# A minibinder against an Actinomycetes methyltransferase domain

The starting design is a 66-residue minibinder that pairs two of its strands with a methyltransferase domain-containing protein from Actinomycetes. All structures and binding outcomes here are computed, and none has been measured.

Target sequence: MLTELRRPLPGVRALSGSAEAIPLPDSSVDAVLAGNAMHWFDMAVAGLEIARVLAPGGILAGLWNVMDDGVEWVSGLARVSGSAAIGPRDTPASWRAATADMHLPKNGVPARFGSPAQAEFPHGQRRTADSLVATLATRAGLLGMPEQERKATLGRIRAFLASRPETARGEFTLPMQTGVLRVRRL

Starting binder: MKFPFSFFSISEDDDLDTVRLFSSGDDPDKPNVLSTKLIRELIGLNKKNIRILFIMPDFDADDDDQ

A model of the two together, with the target as the first chain:
């Protein structure tokens, strides 16, 4: 993962650690961005650690890429795929619901963060039917299925994509949104 | 759980294309990109130089357990 950053990004340092023990001094960063990661944090510990390394007034933001099921064929894909491929944070509405309080610990005293804000930023991913199927095949719900059920689900997804003019041939744009949960360190 | 960290600074004049900061294994040739402009919009801080810690899972971002 760390070696996948392009080397031409000046000032980038690569480290390894946990959100619960960040190897940085107090008040040393202005923002902490968590890409597809914040739902893994133990916020009873990580919230305090993140608040420690943030300067006062700094920002914690969680980011997730979600498929825009407001677009009809994407909604159709979601129906065919089932919850195994299109999980509880994979659409805008479910993402908002699942992350609304994610800055808070499940137990214990919360770190000093202000009120959360959520926003969505549209973008597109260029895909082929094959590349989209490959992505969905790596979803945890599909990987955990019995093999016969997994194959049947992937077959339905392929058949759906082949049946739609938007996706049947060549490259197409998968409508996406980046969902952001943002809180400010008080 | 252990996470790879990246930290970097952006300045007011940077046109940083943060290729693969938010990438997945689904298509390594078409990564999700956090541009400097988008990062500034997300953060909303009135500073010329912004020091950023970026945290992502050690596996692809789209491969997380829901």
């Amino acid at each position: 993962m760390l070696t996948e950053l392009r080397r031409p990004l000046p000032g980038v340092r690569a480290l390894s650690g946990s959100a619960e023990a960040i190897p940085l001094p107090d008040s040393s960063v202005d923002a902490v961005l968590a890409g597809n990661a914040m739902h893994w944090f133990d916020m009873a510990v990580a919230g305090l650690e993140i608040a420690r390394v943030l300067a006062p007034g700094g920002i914690l933001a969680g980011l997730w890429n979600v498929m825009d099921d407001g677009v009809e064929w994407v909604s159709g894909l979601a129906r065919v795929s089932g919850s195994a491929a299109i999980g509880p944070r994979d659409t805008p509405a479910s993402w908002r619901a699942a992350t609304a309080d994610m800055h808070l610990p499940k137990n214990g005293v919360p770190a000093r963060f202000g009120s959360p804000a959520q926003a969505e930023f549209p973008h597109g991913q260029r895909r082929t039917a094959d590349s989209l199927v490959a992505t969905l095949a790596t979803r945890a719900g599909l990987l955990g299925m019995p093999e016969q059920e997994r194959k049947a689900t992937l077959g339905r997804i392929r058949a759906f994509l082949a049946s739609r003019p938007e996706t049947a041939r060549g490259e197409f744009t998968l409508p996406m949104q980046t969902g952001v949960l943002r809180v400010r360190r008080l | 759980m252990k996470f790879p960290f990246s930290f970097f600074s952006i300045s007011e004049d940077d046109d940083l294309d943060t290729v693969r900061l938010f990438s997945s294994g689904d298509d390594p040739d078409k990564p999700n990109v956090l541009s400097t402009k988008l990062i500034r919009e997300l953060i909303g801080l009135n500073k010329k130089n912004i020091r950023i810690l970026f945290i992502m899972p050690d596996f692809d971002a789209d491969d997380d357990d829901q």

The binder's first strand forms backbone hydrogen bonds from Phe3, Phe5 and Phe7 to target Gly17, Leu15 and Arg13. Its fourth strand follows target Asp30 to Gly35, setting binder Ile52, Leu53, Phe54 and Ile55 against a largely hydrophobic surface. The binder's helix rests against target Ile59, Phe121 and Val180. This design is the first running best.

## Trial 1: Phe8 to Arg, Arg20 to Lys, Leu53 to Tyr

These mutations together are predicted to be harmful. Binder Tyr53 keeps leucine's contacts with target Ile22, Leu24 and Val32 and adds Val29, while binder Arg8 trades target Val12 for Ala14. Binder Lys20 only grazes the target. The pose shifts, perhaps to accommodate the larger tyrosine, but no single mutation can be blamed.

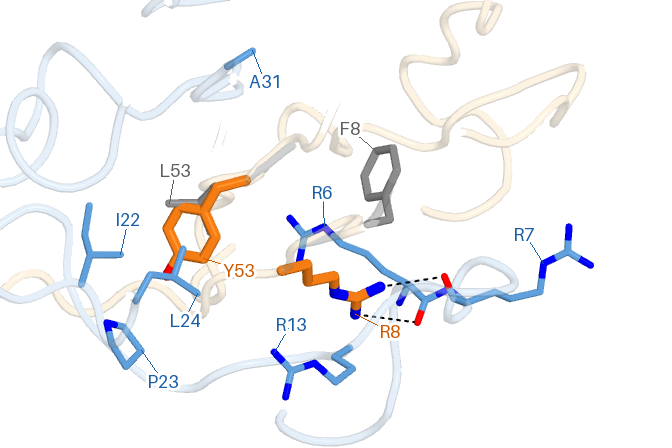
Binder Leu53 to Tyr and Phe8 to Arg near target Arg13, Ile22 and Leu24, with old side chains gray, new ones orange and target residues blue. Each close-up shows one of several predicted models, with close polar atoms joined by dashes; a bond that most other predictions lack is treated as absent in the text.

## Trial 2: Ser6 to Gly, Ile50 to Leu, Asp64 to Glu

This set is predicted to be harmless, but brings no gain and is not kept. Binder positions 6 and 50 are marginal contacts before and after. In the binder's tail, Glu64 loosens the contact that aspartate makes with target Trp40, suggesting that it contributes little.

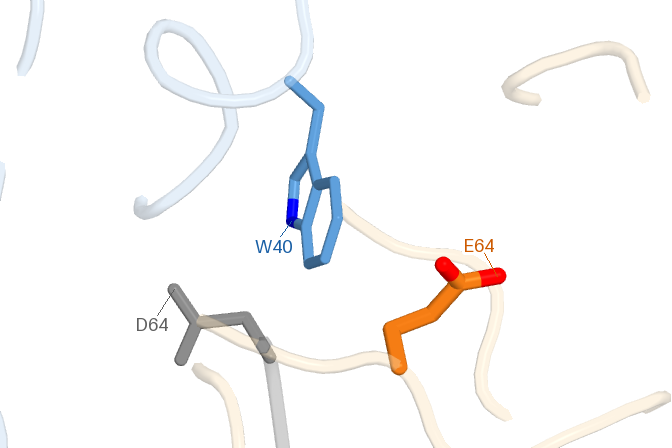
Binder Asp64 to Glu beside target Trp40.

## Trial 3: Pro4 to Val, Lys30 to Gln, Ile55 to Asp

The modelled interaction gets much weaker, and the binder cannot be placed reliably. In the running best, binder Pro4 touches target Leu2, binder Lys30 forms a salt bridge with target Glu171, and binder Ile55 sits against target Val32 and Phe41. Burying a carboxylate in that nonpolar spot is a plausible cause, though the other mutations may contribute.

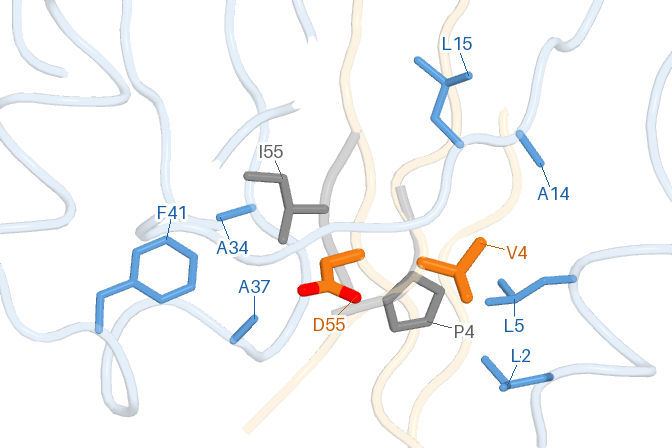
Binder Ile55 to Asp and Pro4 to Val, with target Leu2, Ala34 and Phe41.

## Trial 4: Phe3 to Trp, Phe22 to Ser, Ile50 to Arg

This combination is expected to hurt. Binder Trp3 still meets target Trp40, but loses target Ala37, Phe41 and the backbone bond to Gly17. Binder Arg50 stays peripheral, while nearby Lys47 loses its salt bridge to target Asp30. Binder position 22 has no consistent target contact, so any effect there is probably on the fold.

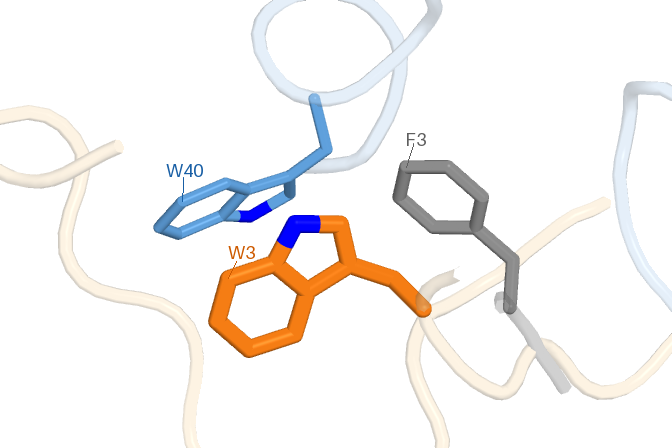
Binder Phe3 to Trp beside target Trp40.

## Trial 5: Gly44 to Tyr, Asp58 to Leu, Ala61 to Ile

These loop mutations are predicted to be very harmful, leaving no dependable pose. Beforehand, binder Gly44 skims target Arg184, binder Asp58 has no steady partner, and binder Ala61 bonds through its backbone to target Asn36. Such light contacts do not explain the loss, though bulkier residues may distort the loops.

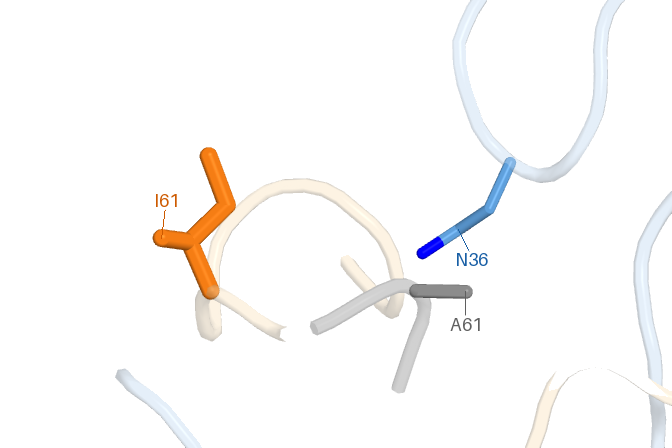
Binder Ala61 to Ile beside target Asn36.

## Trial 6: Arg51 to His

The modelled interaction is about unchanged, and arginine stays. At the start of the fourth strand, binder Arg51 forms a salt bridge with target Asp30 and a hydrogen bond to the backbone of target Ser28. Histidine gives these up but keeps the backbone pairing with target Asp30 and Ala31, so the salt bridge appears dispensable.

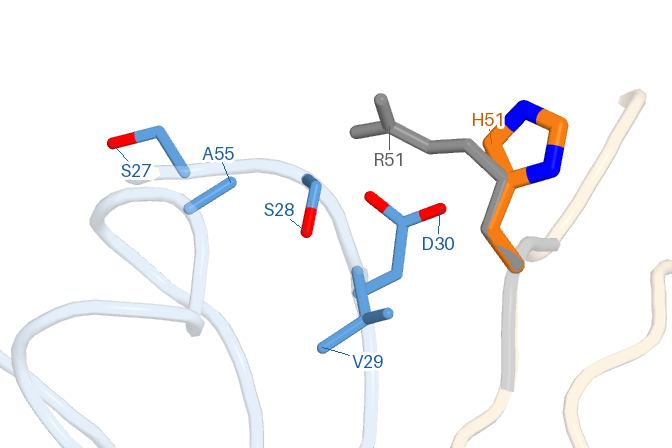
Binder Arg51 to His with target Ser28, Val29 and Asp30.

## Trial 7: Asp26 to Glu, Arg51 to Ala, Ile55 to Tyr

Together these are expected to hurt badly, and the binder's placement becomes uncertain. Binder Asp26 is only a fringe contact. Alanine removes the side chain that reaches target Ser28 and Asp30, and tyrosine may crowd the site at target Val32 and Phe41. Either could unsettle the fourth strand.

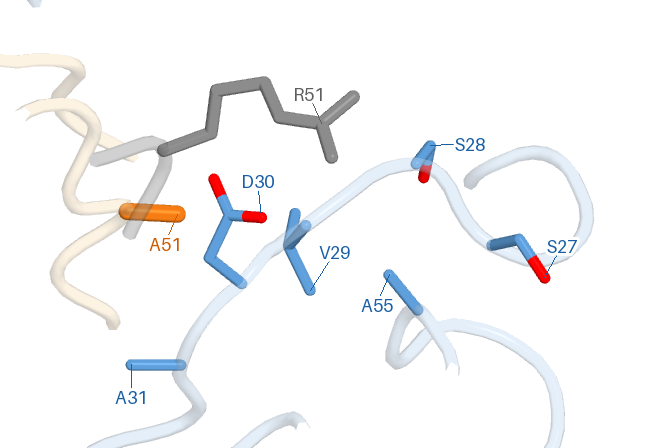
Binder Arg51 to Ala with target Ser28, Asp30 and Ala31.

## Trial 8: Val19 to Asp, Phe22 to Met, Ile55 to Gln

Predicted binding weakens sharply, with no trustworthy pose. Binder Val19 and Phe22, on the second strand, have no lasting target contacts and may instead support the fold. Binder Gln55 would bring a polar amide to target Val32 and Phe41, a likely mismatch that this trial does not isolate.

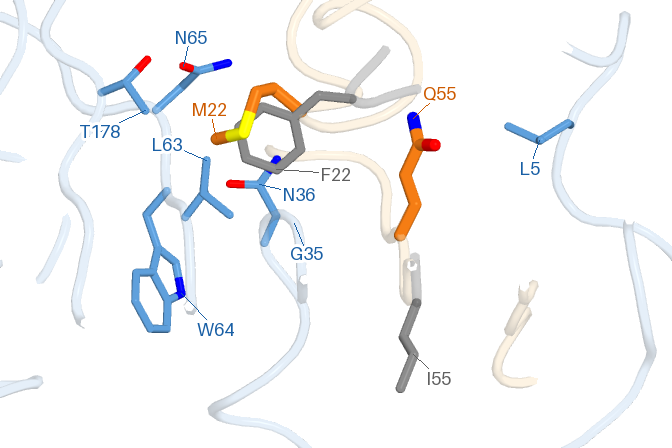
Binder Phe22 to Met and Ile55 to Gln, with target Gly35, Asn36 and Leu63.

## Trial 9: Leu53 to Gln

This mutation is predicted to be harmful. Binder Gln53 preserves the backbone bonds to target Ala31 and Leu33 and still touches Leu24, but loses target Ile22 and Val32. Because the strand pairing survives, the cost probably comes from poorer filling of this hydrophobic patch.

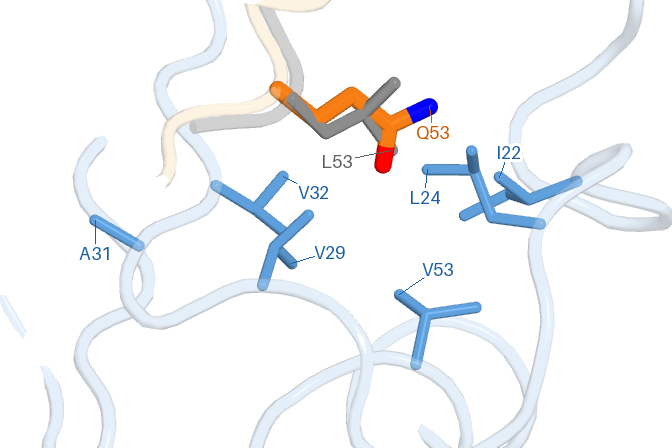
Binder Leu53 to Gln among target Ile22, Leu24 and Val32.

## Trial 10: Arg51 to Leu

Leucine here is expected to hurt greatly, and no reliable pose emerges. Losing arginine's bonds to target Ser28 and Asp30 cannot be the whole explanation, since histidine loses them too. The position may need a polar side chain beside the target's acidic loop.

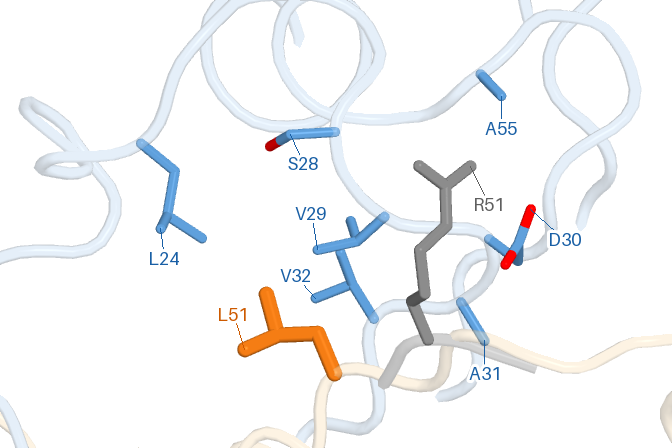
Binder Arg51 to Leu with target Ser28, Val29 and Asp30.

## Trial 11: Phe3 to Val

The swap is predicted to be harmless, though it is not carried forward. Binder Val3 loses the ring's contacts with target Ala37, Trp40 and Phe41 but keeps the backbone bond to Gly17. Valine suits strands, and pairing seems to matter more here than aromatic bulk.

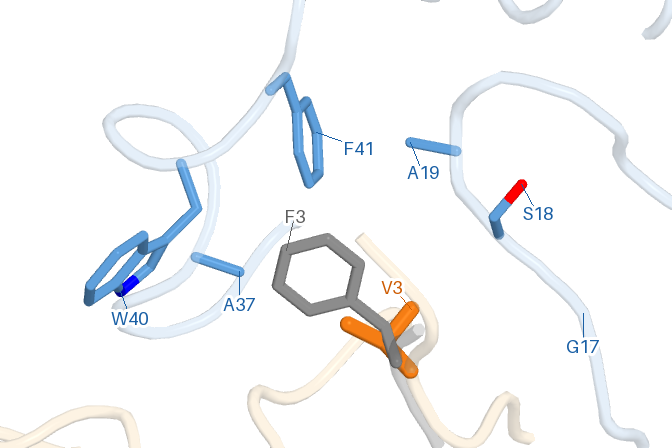
Binder Phe3 to Val with target Gly17, Trp40 and Phe41.

## Trial 12: Phe3 to His, Glu41 to Tyr, Ile55 to Trp

The modelled interaction gets weaker. Binder Trp55 leaves target Val32 and spreads toward Gly17, Ser18 and Ala19, while binder His3 loses the backbone bond to target Gly17. On the binder's helix, Tyr41 settles against target Phe121 and Arg182. The pose shifts, possibly because tryptophan intrudes where the first strand pairs.

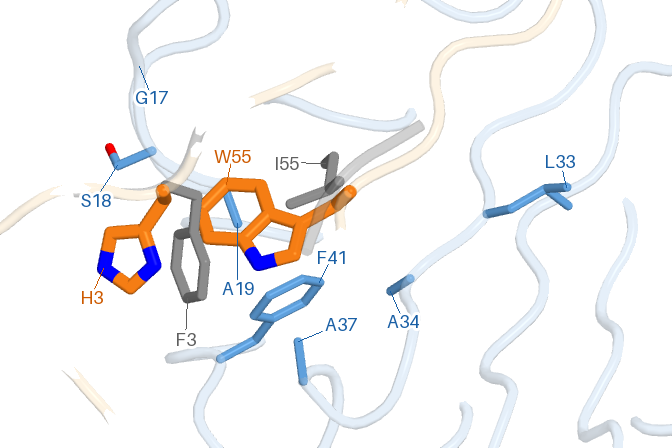
Binder Ile55 to Trp and Phe3 to His, with target Gly17, Ala19 and Phe41.

## Trial 13: Ile52 to Lys

This mutation is predicted to be severely harmful, leaving the complex poorly defined. Binder Ile52 lies against target Leu33, within the paired fourth strand. Lysine probably places a charge where a branched, nonpolar side chain is needed.

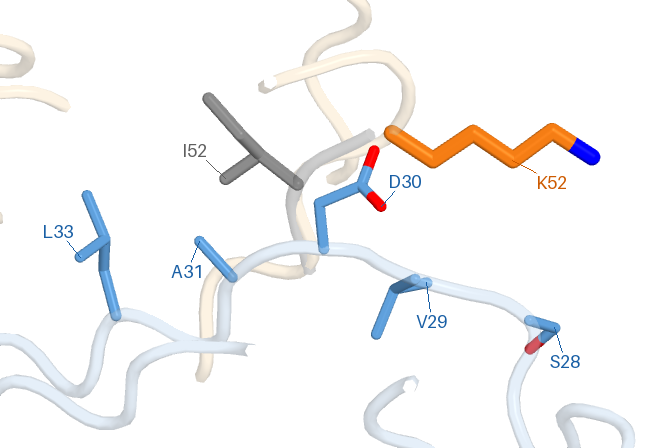
Binder Ile52 to Lys near target Ala31 and Leu33.

## Trial 14: Phe7 to Tyr, Asn32 to Phe, Leu42 to Ile

The modelled interaction gets much stronger, and this variant becomes the running best. On the binder's third strand, Phe32 exchanges asparagine's hydrogen bond to target Gln125 for broad contact with target Gly35, Asn36, Leu63, Trp64, Asn65 and Thr178. Binder Ile42 keeps target Phe121 and Val180 and adds Leu63. Binder Tyr7 stays paired with target Arg13 but trades Leu15 and Leu24 for Val29.

The pose shifts, and the backbones of binder Asp29 and Pro31 gain hydrogen bonds to target Arg127 and Asn65. Burial of the new ring is an appealing explanation, but the credit belongs to the set.

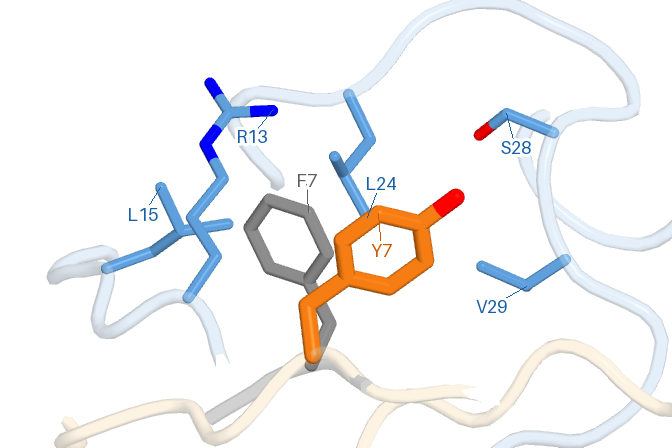
Binder Phe7 to Tyr with target Arg13, Leu24 and Val29.

## Trial 15: Pro4 to Lys

Lysine is predicted to be helpful and joins the running best. Like proline, binder Lys4 only brushes the target near Leu15. Its neighbour Phe3, however, gains contact with target Ser18, Ala19 and Trp40, although binder Asp29 loses its backbone bond to target Arg127. Removing proline's backbone constraint may let the first strand settle better.

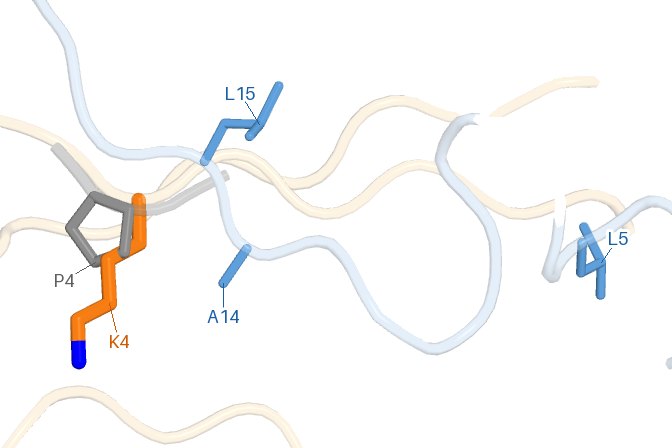
Binder Pro4 to Lys near target Ala14 and Leu15.

## Trial 16: Ile50 to Lys

This mutation is expected to hurt, so isoleucine stays. Binder Lys50 makes closer contact with target Asp30 but forms no salt bridge. Meanwhile, binder Leu34 loses target Leu63 and binder Ile42 loses target Phe121, hydrophobic losses that may outweigh the local gain.

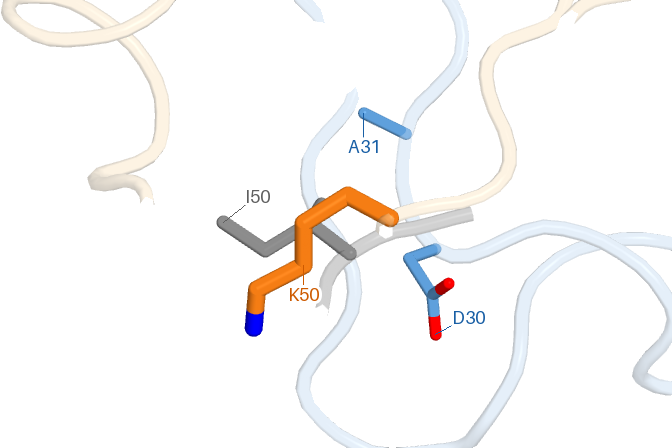
Binder Ile50 to Lys beside target Asp30 and Ala31.

## The resulting design

The overall best carries Pro4 to Lys, Phe7 to Tyr, Asn32 to Phe and Leu42 to Ile. It is predicted to bind far better than the start, with a confidently modelled interface.

Final binder: MKFKFSYFSISEDDDLDTVRLFSSGDDPDKPFVLSTKLIREIIGLNKKNIRILFIMPDFDADDDDQ

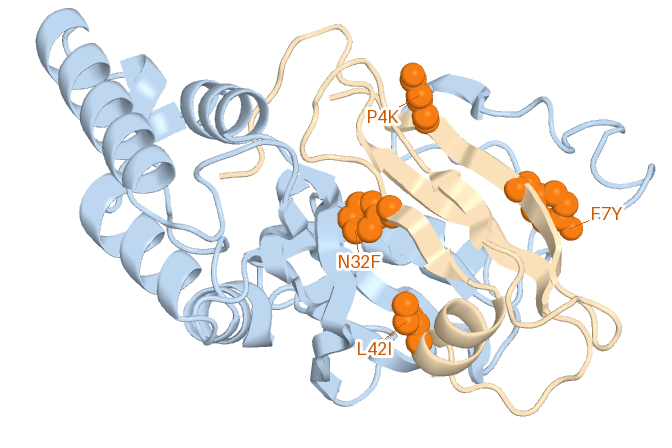
The whole final complex, with the target pale blue, the binder pale orange and side chains that differ from the start as orange spheres.

## What this target wants

The predictions favor backbone pairing along target Leu15 to Gly17 and Asp30 to Gly35. On the binder's fourth strand, they favor a polar residue at 51, then medium-sized aliphatic side chains: Ile52 against target Leu33, Leu53 against target Ile22 and Val32, and Ile55 against target Val32 and Phe41. On the first strand, lysine is preferred to proline at 4, and position 3 accepts phenylalanine or valine in the starting background. Binder Phe32 and Ile42, both meeting target Leu63, are favored as a group with Tyr7.

The predictions argue against leucine at binder position 51, lysine at 50 or 52, and glutamine at 53. Charged, polar and large aromatic residues at 55 also look best avoided, although each appears only alongside other mutations.